Biochemist: A tyrosine sits among acidic residues on a helix of our target, a heavy metal transporter from Leptotrichiaceae, and a nanobody is designed against that patch.

The target sequence, possibly a single domain, is: MKKIVGIEGMSCSHCAKKVEDAFYELPETENVKVNLDDKNAEIEFSSDIDDKIISDLIKSAGYTVTCIKNA

The starting nanobody, numbered sequentially along its chain, is: EVQLVESGGGLVQTGGSLRLSCTASGSISSFLHMGWYRQVPGTQYELVAGIGRRGLLRYEDSVKGRFTISRDNAKNTLYLQMNSLKPEDTGMYYCAGLRRGGRGKSWGQGTQVTVSS

Modelled complex:
Amino acid sequence: MKKIVGIEGMSCSHCAKKVEDAFYELPETENVKVNLDDKNAEIEFSSDIDDKIISDLIKSAGYTVTCIKNA
Amino acid sequence: EVQLVESGGGLVQTGGSLRLSCTASGSISSFLHMGWYRQVPGTQYELVAGIGRRGLLRYEDSVKGRFTISRDNAKNTLYLQMNSLKPEDTGMYYCAGLRRGGRGKSWGQGTQVTVSS
Repeated sequence: MKKIVGIEGMSCSHCAKKVEDAFYELPETENVKVNLDDKNAEIEFSSDIDDKIISDLIKSAGYTVTCIKNA
Repeated sequence: EVQLVESGGGLVQTGGSLRLSCTASGSISSFLHMGWYRQVPGTQYELVAGIGRRGLLRYEDSVKGRFTISRDNAKNTLYLQMNSLKPEDTGMYYCAGLRRGGRGKSWGQGTQVTVSS
């Protein structure tokens, strides 16, 4: 299952790496693609995951989720 | 390629404990995350417990407070301590992990856990 997560605050490739690493802390994460120019990330999950868990995860990494949509 | 081998399953009475081990043929620090999954008869695989590279812990609600996942990087071993076991915990337990650049998760062969009433 794929989600597209809008993320504000990513200004460089180092920020993208931090976001990528944050998502990989979740055992449901199978793949992560961070798009700096589009200010989002595309995540493939092995099972459904609560959007609140995603929002809290990204906030703890120092960024803000702007939207979450199913692809 | 890293192989995962589970051990520690068996038959145990309700209320009993078991400790599952998952030994890797290579470094487990190369995994982005690892976890224990189970399949009970007539169900799909479900995550029982997971641990991220930096130590984020995730537990299925039904096992919280009873099961503990841990790892020992020096021994290349992932553990699942299962306490207060119930008949509904019966199933085949699998160790699995995702490595950067891998084609999906690496899976062990499974170890059977049977909890009698």

What kind of evidence do we have?

Structural biologist: The structures and all changes in binding come from computation, with nothing measured at the bench. Each mutant is compared with the parent sequence, meaning the best design so far.

Biochemist: What does G52R do, in the nanobody's CDR2?

Structural biologist: Predicted binding is weaker. The glycine only grazes target E25, and with arginine there the nanobody cannot be placed with confidence. A positive charge might seem suited to an acidic patch, but there may be no room for a side chain.

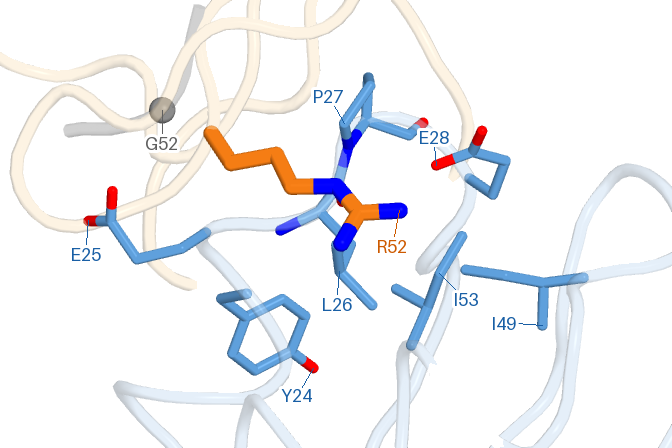
G52R laid onto the parent's pose near target Y24, E25, L26 and P27, with the old side chain gray, the new one orange and target residues blue. The close-ups each come from a single predicted structure, whose polar contacts are dashed; the text goes by what most predictions agree on, which may be fewer bonds.

Biochemist: And R54N, in the same loop?

Structural biologist: It ranks about the same, so the parent sequence stays. Arginine forms a salt bridge with target D21, packs against target E25 and hydrogen-bonds to it through the backbone. Asparagine gives up the bridge but keeps both E25 contacts and adds another hydrogen bond there. Binder H33 and R53 also gain packing, among other small shifts, so gains and losses may cancel.

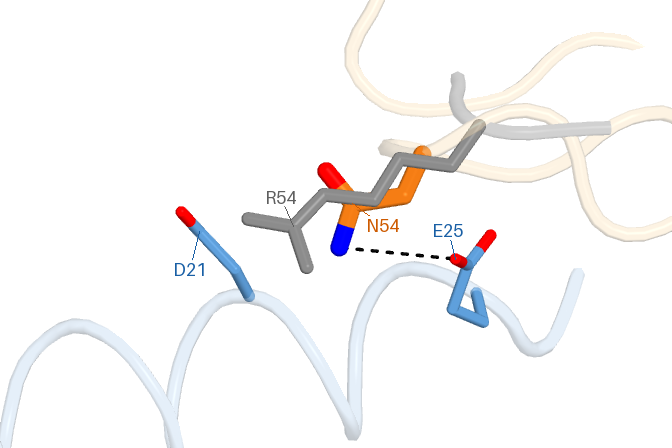
R54N beside target D21 and E25.

Biochemist: How about G55T, next door?

Structural biologist: That mutant ranks lower. This glycine also just brushes target E25, and threonine leaves the binding arrangement uncertain. The contacts say little, though the loop may need a backbone turn that glycine adopts easily.

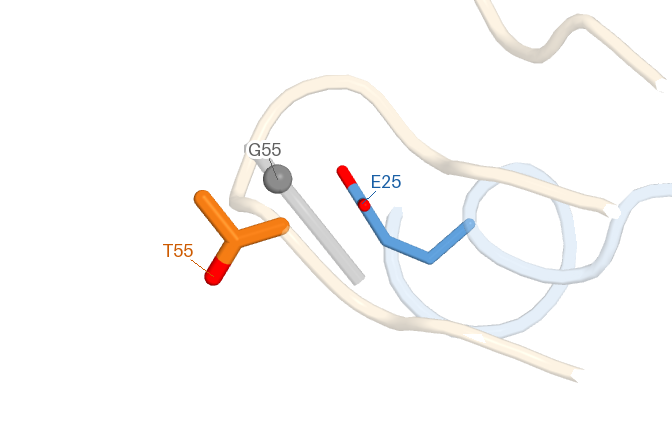
G55T beside target E25.

Biochemist: What happens with an aromatic ring, G52F?

Structural biologist: Predicted affinity decreases sharply. The glycine's slight touch on target E25 gives way to a complex with no reliable geometry. Since phenylalanine is uncharged, bulk looks like the problem it shares with arginine.

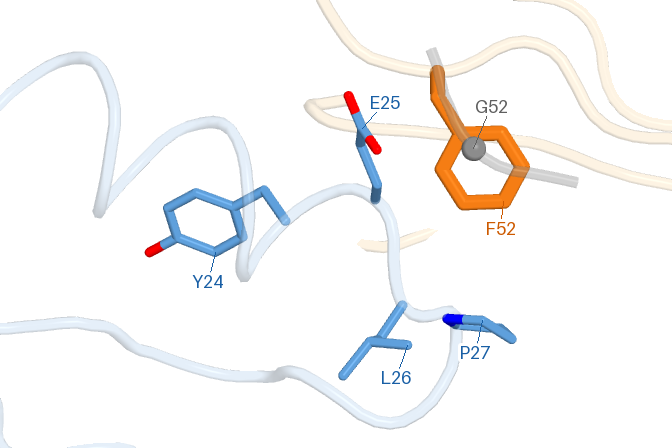
G52F with target Y24, E25, L26 and P27.

Biochemist: What about R54L?

Structural biologist: Predicted binding is stronger, and this becomes the parent sequence. Leucine replaces the salt bridge to target D21 with packing, still lies against target E25 and keeps the backbone hydrogen bond. It plausibly suits the carbon portions of those acidic side chains. Elsewhere, binder H33 trades target L26 for Y24, and binder R53 settles against target D21, though near the like charge of target K17. Binder K105 loses its salt bridge to target E30.

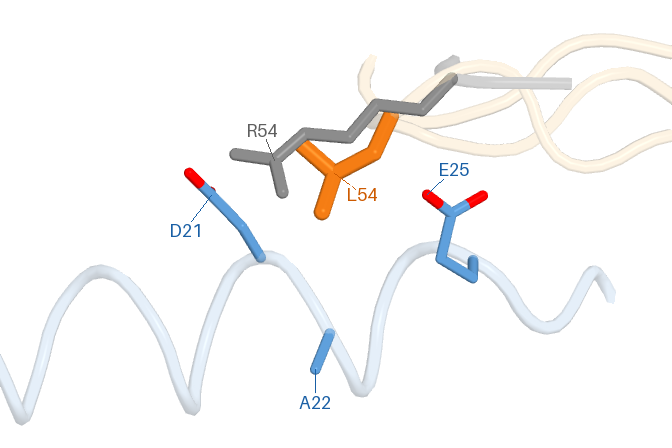
R54L with target D21, A22 and E25.

Biochemist: And its isomer, L54I?

Structural biologist: It ranks far worse. Leucine rests on target D21 and E25, whereas isoleucine yields no trustworthy placement. Hydrophobicity alone is evidently not enough, and branching next to the backbone may spoil the fit.

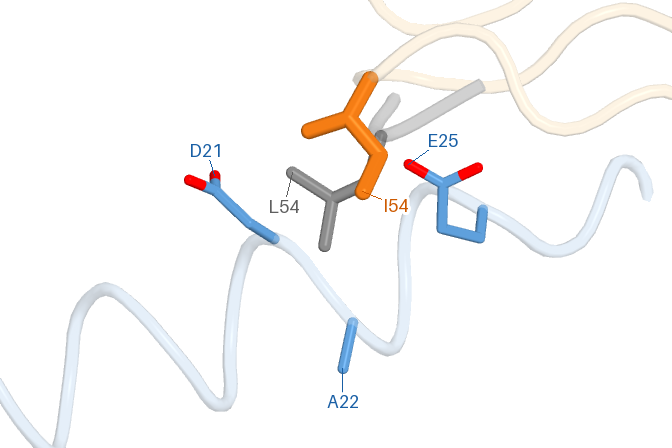
L54I with target D21, A22 and E25.

Biochemist: How does the same substitution fare in CDR1, as L32I?

Structural biologist: It is computed to be highly unfavorable. Leucine lies against the target's tyrosine, Y24, and the mutant has no dependable docked structure. I infer that the shape presented to the ring matters.

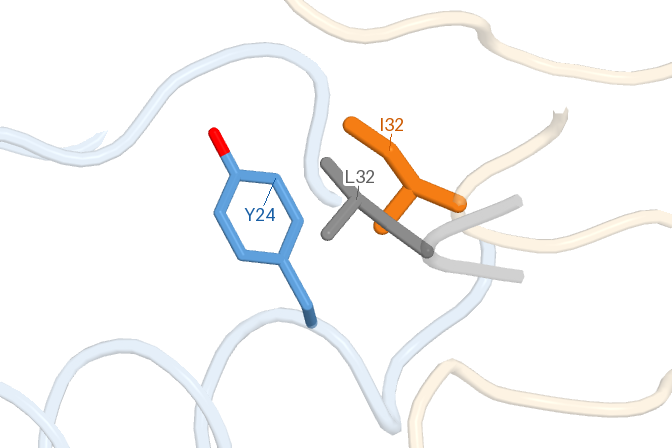
L32I beside target Y24.

Biochemist: What does a small side chain do in CDR2, with G52S?

Structural biologist: Predicted binding is much weaker. In this parent the glycine lightly touches target Y24 and E25, and with serine the complex is no longer well defined. Even a small addition may crowd the loop or alter its backbone.

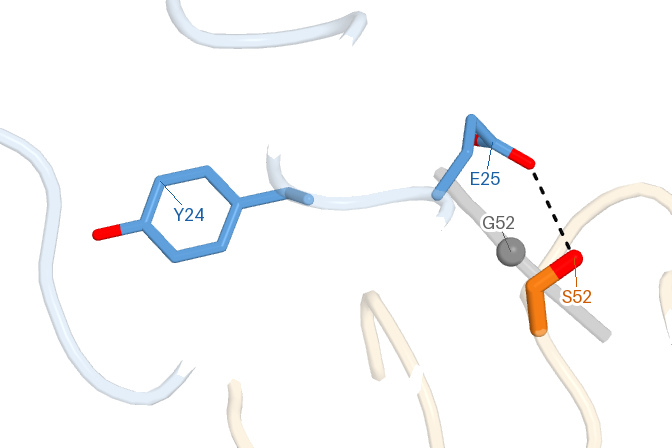
G52S with target Y24 and E25.

Biochemist: And G52Q?

Structural biologist: It ranks far lower, again with no convincing arrangement to replace the glycine's light contact with target Y24 and E25. Charged, aromatic, small polar and longer polar residues all lose here, which suggests that the position needs to have no side chain.

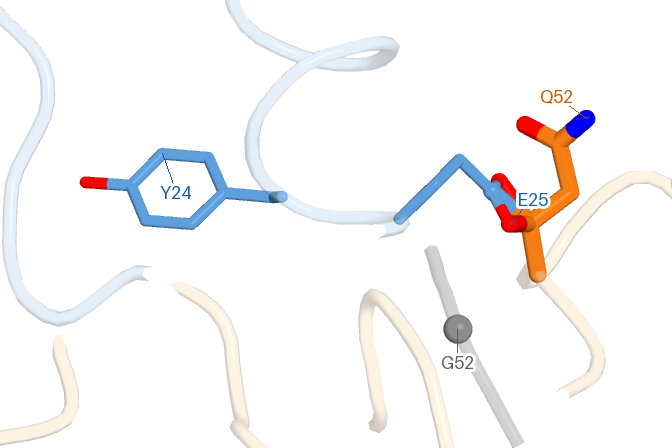
G52Q with target Y24 and E25.

Biochemist: What comes of R58H, further along CDR2?

Structural biologist: Predicted affinity increases, so it joins R54L in the parent sequence. Arginine lies against target P27 and pairs with target E28. Histidine surrenders that salt bridge, but packs against both L26 and P27 of the target and hydrogen-bonds to the backbone of its E25. A compact ring seems to suit the loop leaving the helix better than a long charged chain does.

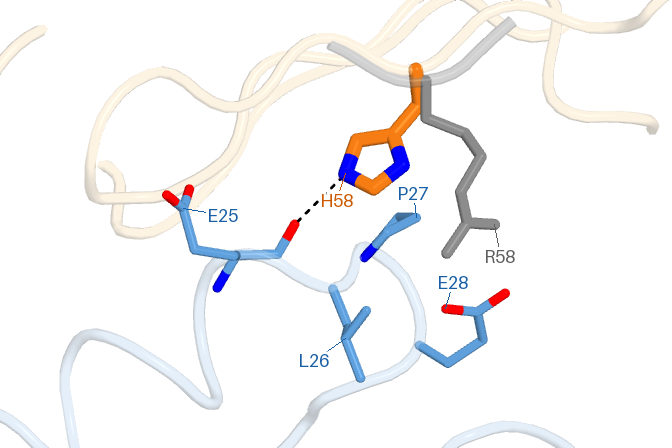
R58H with target E25, L26, P27 and E28.

Biochemist: And histidine in CDR1, L32H?

Structural biologist: That mutant ranks much worse. Histidine still contacts target Y24 and adds a hydrogen bond to its backbone, but the nanobody shifts. Binder H33 loses its packing with target Y24 and its hydrogen bond to the target T29 backbone, and binder R53 stops packing against target D21. New contacts from binder L98 and R100 apparently do not compensate.

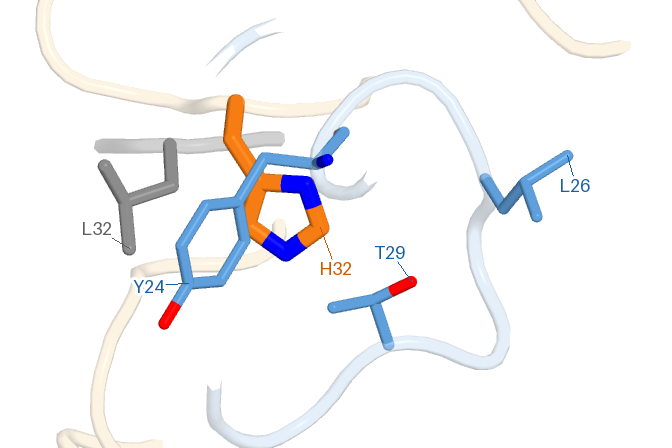
L32H with target Y24, L26 and T29.

Biochemist: What if arginine returns, as L54R, with binder H58 now present?

Structural biologist: Predicted affinity decreases steeply. Arginine keeps the contacts with target E25, but loses leucine's packing against target D21 without recovering its original salt bridge. Binder R100 pairs with D21 instead, and binder H58 gains contacts with E25. Those additions appear to be worth less than the leucine's fit.

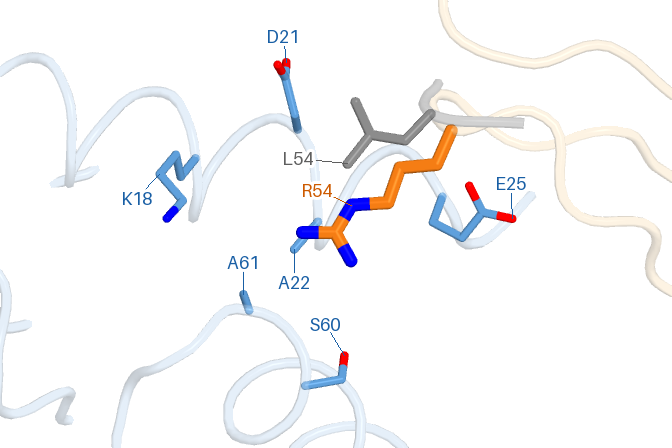
L54R with target K18, D21, A22 and E25.

Biochemist: In CDR3, what does K105R do?

Structural biologist: The substitution is computed to be favorable and is carried into the parent sequence. Lysine hydrogen-bonds to the backbone of target P27. Arginine keeps that bond and adds a salt bridge to target E30, probably because its broad guanidinium group can reach both partners. The gain comes despite binder R100 losing its salt bridge to target E20.

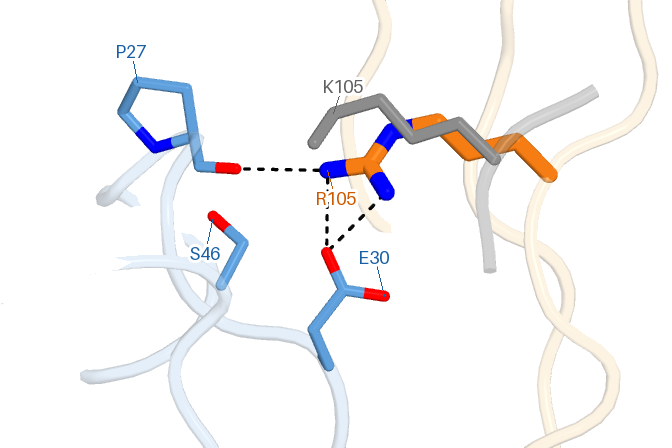
K105R with target P27, E30 and S46.

Biochemist: How does L32H fare on this parent?

Structural biologist: Predicted binding is far weaker. Histidine rests against target Y24 just as leucine does, so the contacts do not explain the drop. The shift seen earlier is thus unlikely to be the whole story, and the ring may simply prefer leucine's shape and nonpolar surface.

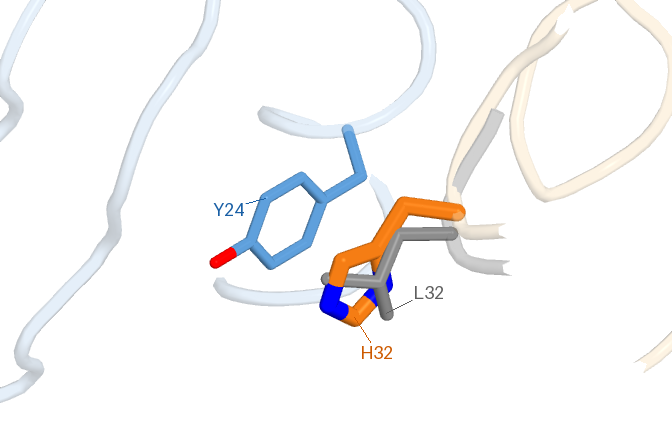
L32H beside target Y24.

Biochemist: What about a charge reversal in CDR2, R53D?

Structural biologist: It is computed to be strongly unfavorable. Although the arginine sits near target K17, it forms a salt bridge with target D21, packs against D21 and Y24, and shares a backbone-to-backbone hydrogen bond with that tyrosine. Aspartate gives no credible bound structure. Presumably its shorter reach and repulsion from the acidic helix outweigh any attraction to the lysine.

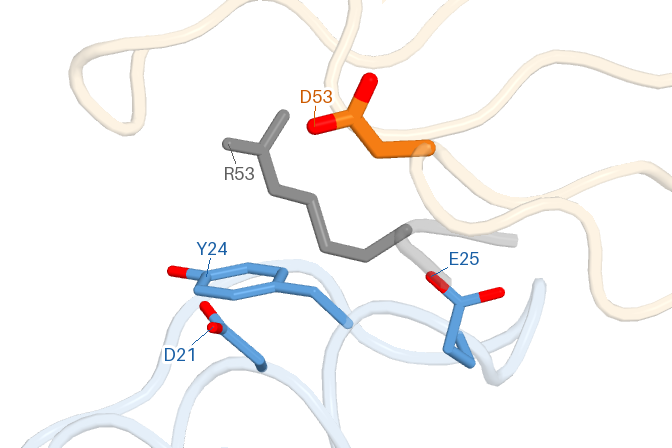
R53D with target D21, Y24 and E25.

Biochemist: And G104H, in CDR3?

Structural biologist: It ranks much lower. Neither glycine nor histidine makes a lasting contact with the target, but neighboring binder R105 loses both its hydrogen bond to target P27 and its salt bridge to target E30. The effect looks indirect, perhaps through a change in loop shape.

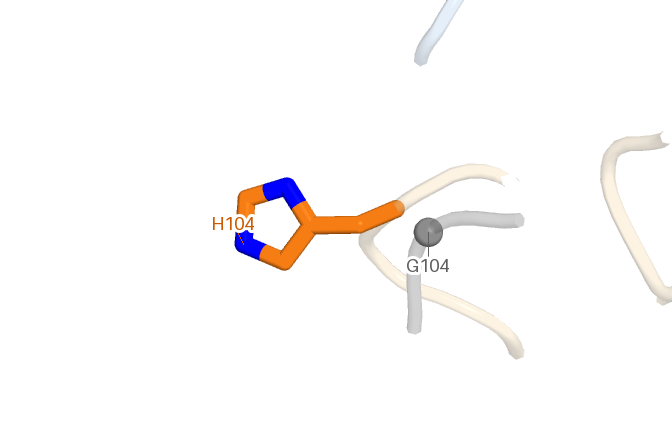
G104H, with no target residue close enough to be drawn.

Biochemist: Which design is best overall?

Structural biologist: R54L/R58H/K105R, which ranks far better than the start and has a confidently predicted interface.

Its sequence is: EVQLVESGGGLVQTGGSLRLSCTASGSISSFLHMGWYRQVPGTQYELVAGIGRLGLLHYEDSVKGRFTISRDNAKNTLYLQMNSLKPEDTGMYYCAGLRRGGRGRSWGQGTQVTVSS

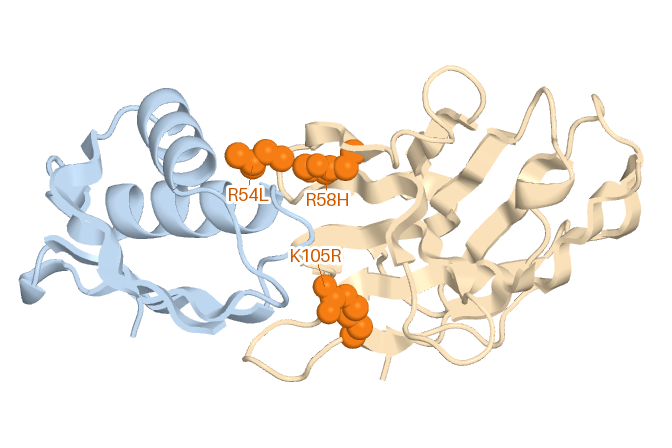
The whole final complex, with the target pale blue, the binder pale orange and the side chains of R54L/R58H/K105R as orange spheres.

Biochemist: So what does this target want from a binder?

Structural biologist: The predictions favor close packing around target Y24 and P27, supported by hydrogen bonds involving the backbone. Binder L32, H33, R53 and L98 surround the tyrosine, while binder H33, H58 and framework L47 meet the proline. Binder L54 and L56 lie against target E25 and bond to it through their backbones. The roles of binder H33, L47, L56 and L98 rest on modelled contacts alone, since none is substituted.

On the binder, the favored side chains are leucine at 32 and 54, histidine at 58, and arginine at 53 and 105, facing target D21 and E30 respectively. An acidic site does not call for positive charge everywhere, as predicted binding is stronger when the arginines at 54 and 58 give way to those more compact residues.

The predictions argue against replacing binder glycines 52, 55 and 104, most firmly 52, since the other two each rest on one mutant. They also disfavor isoleucine at binder positions 32 and 54, histidine at 32 and aspartate at 53.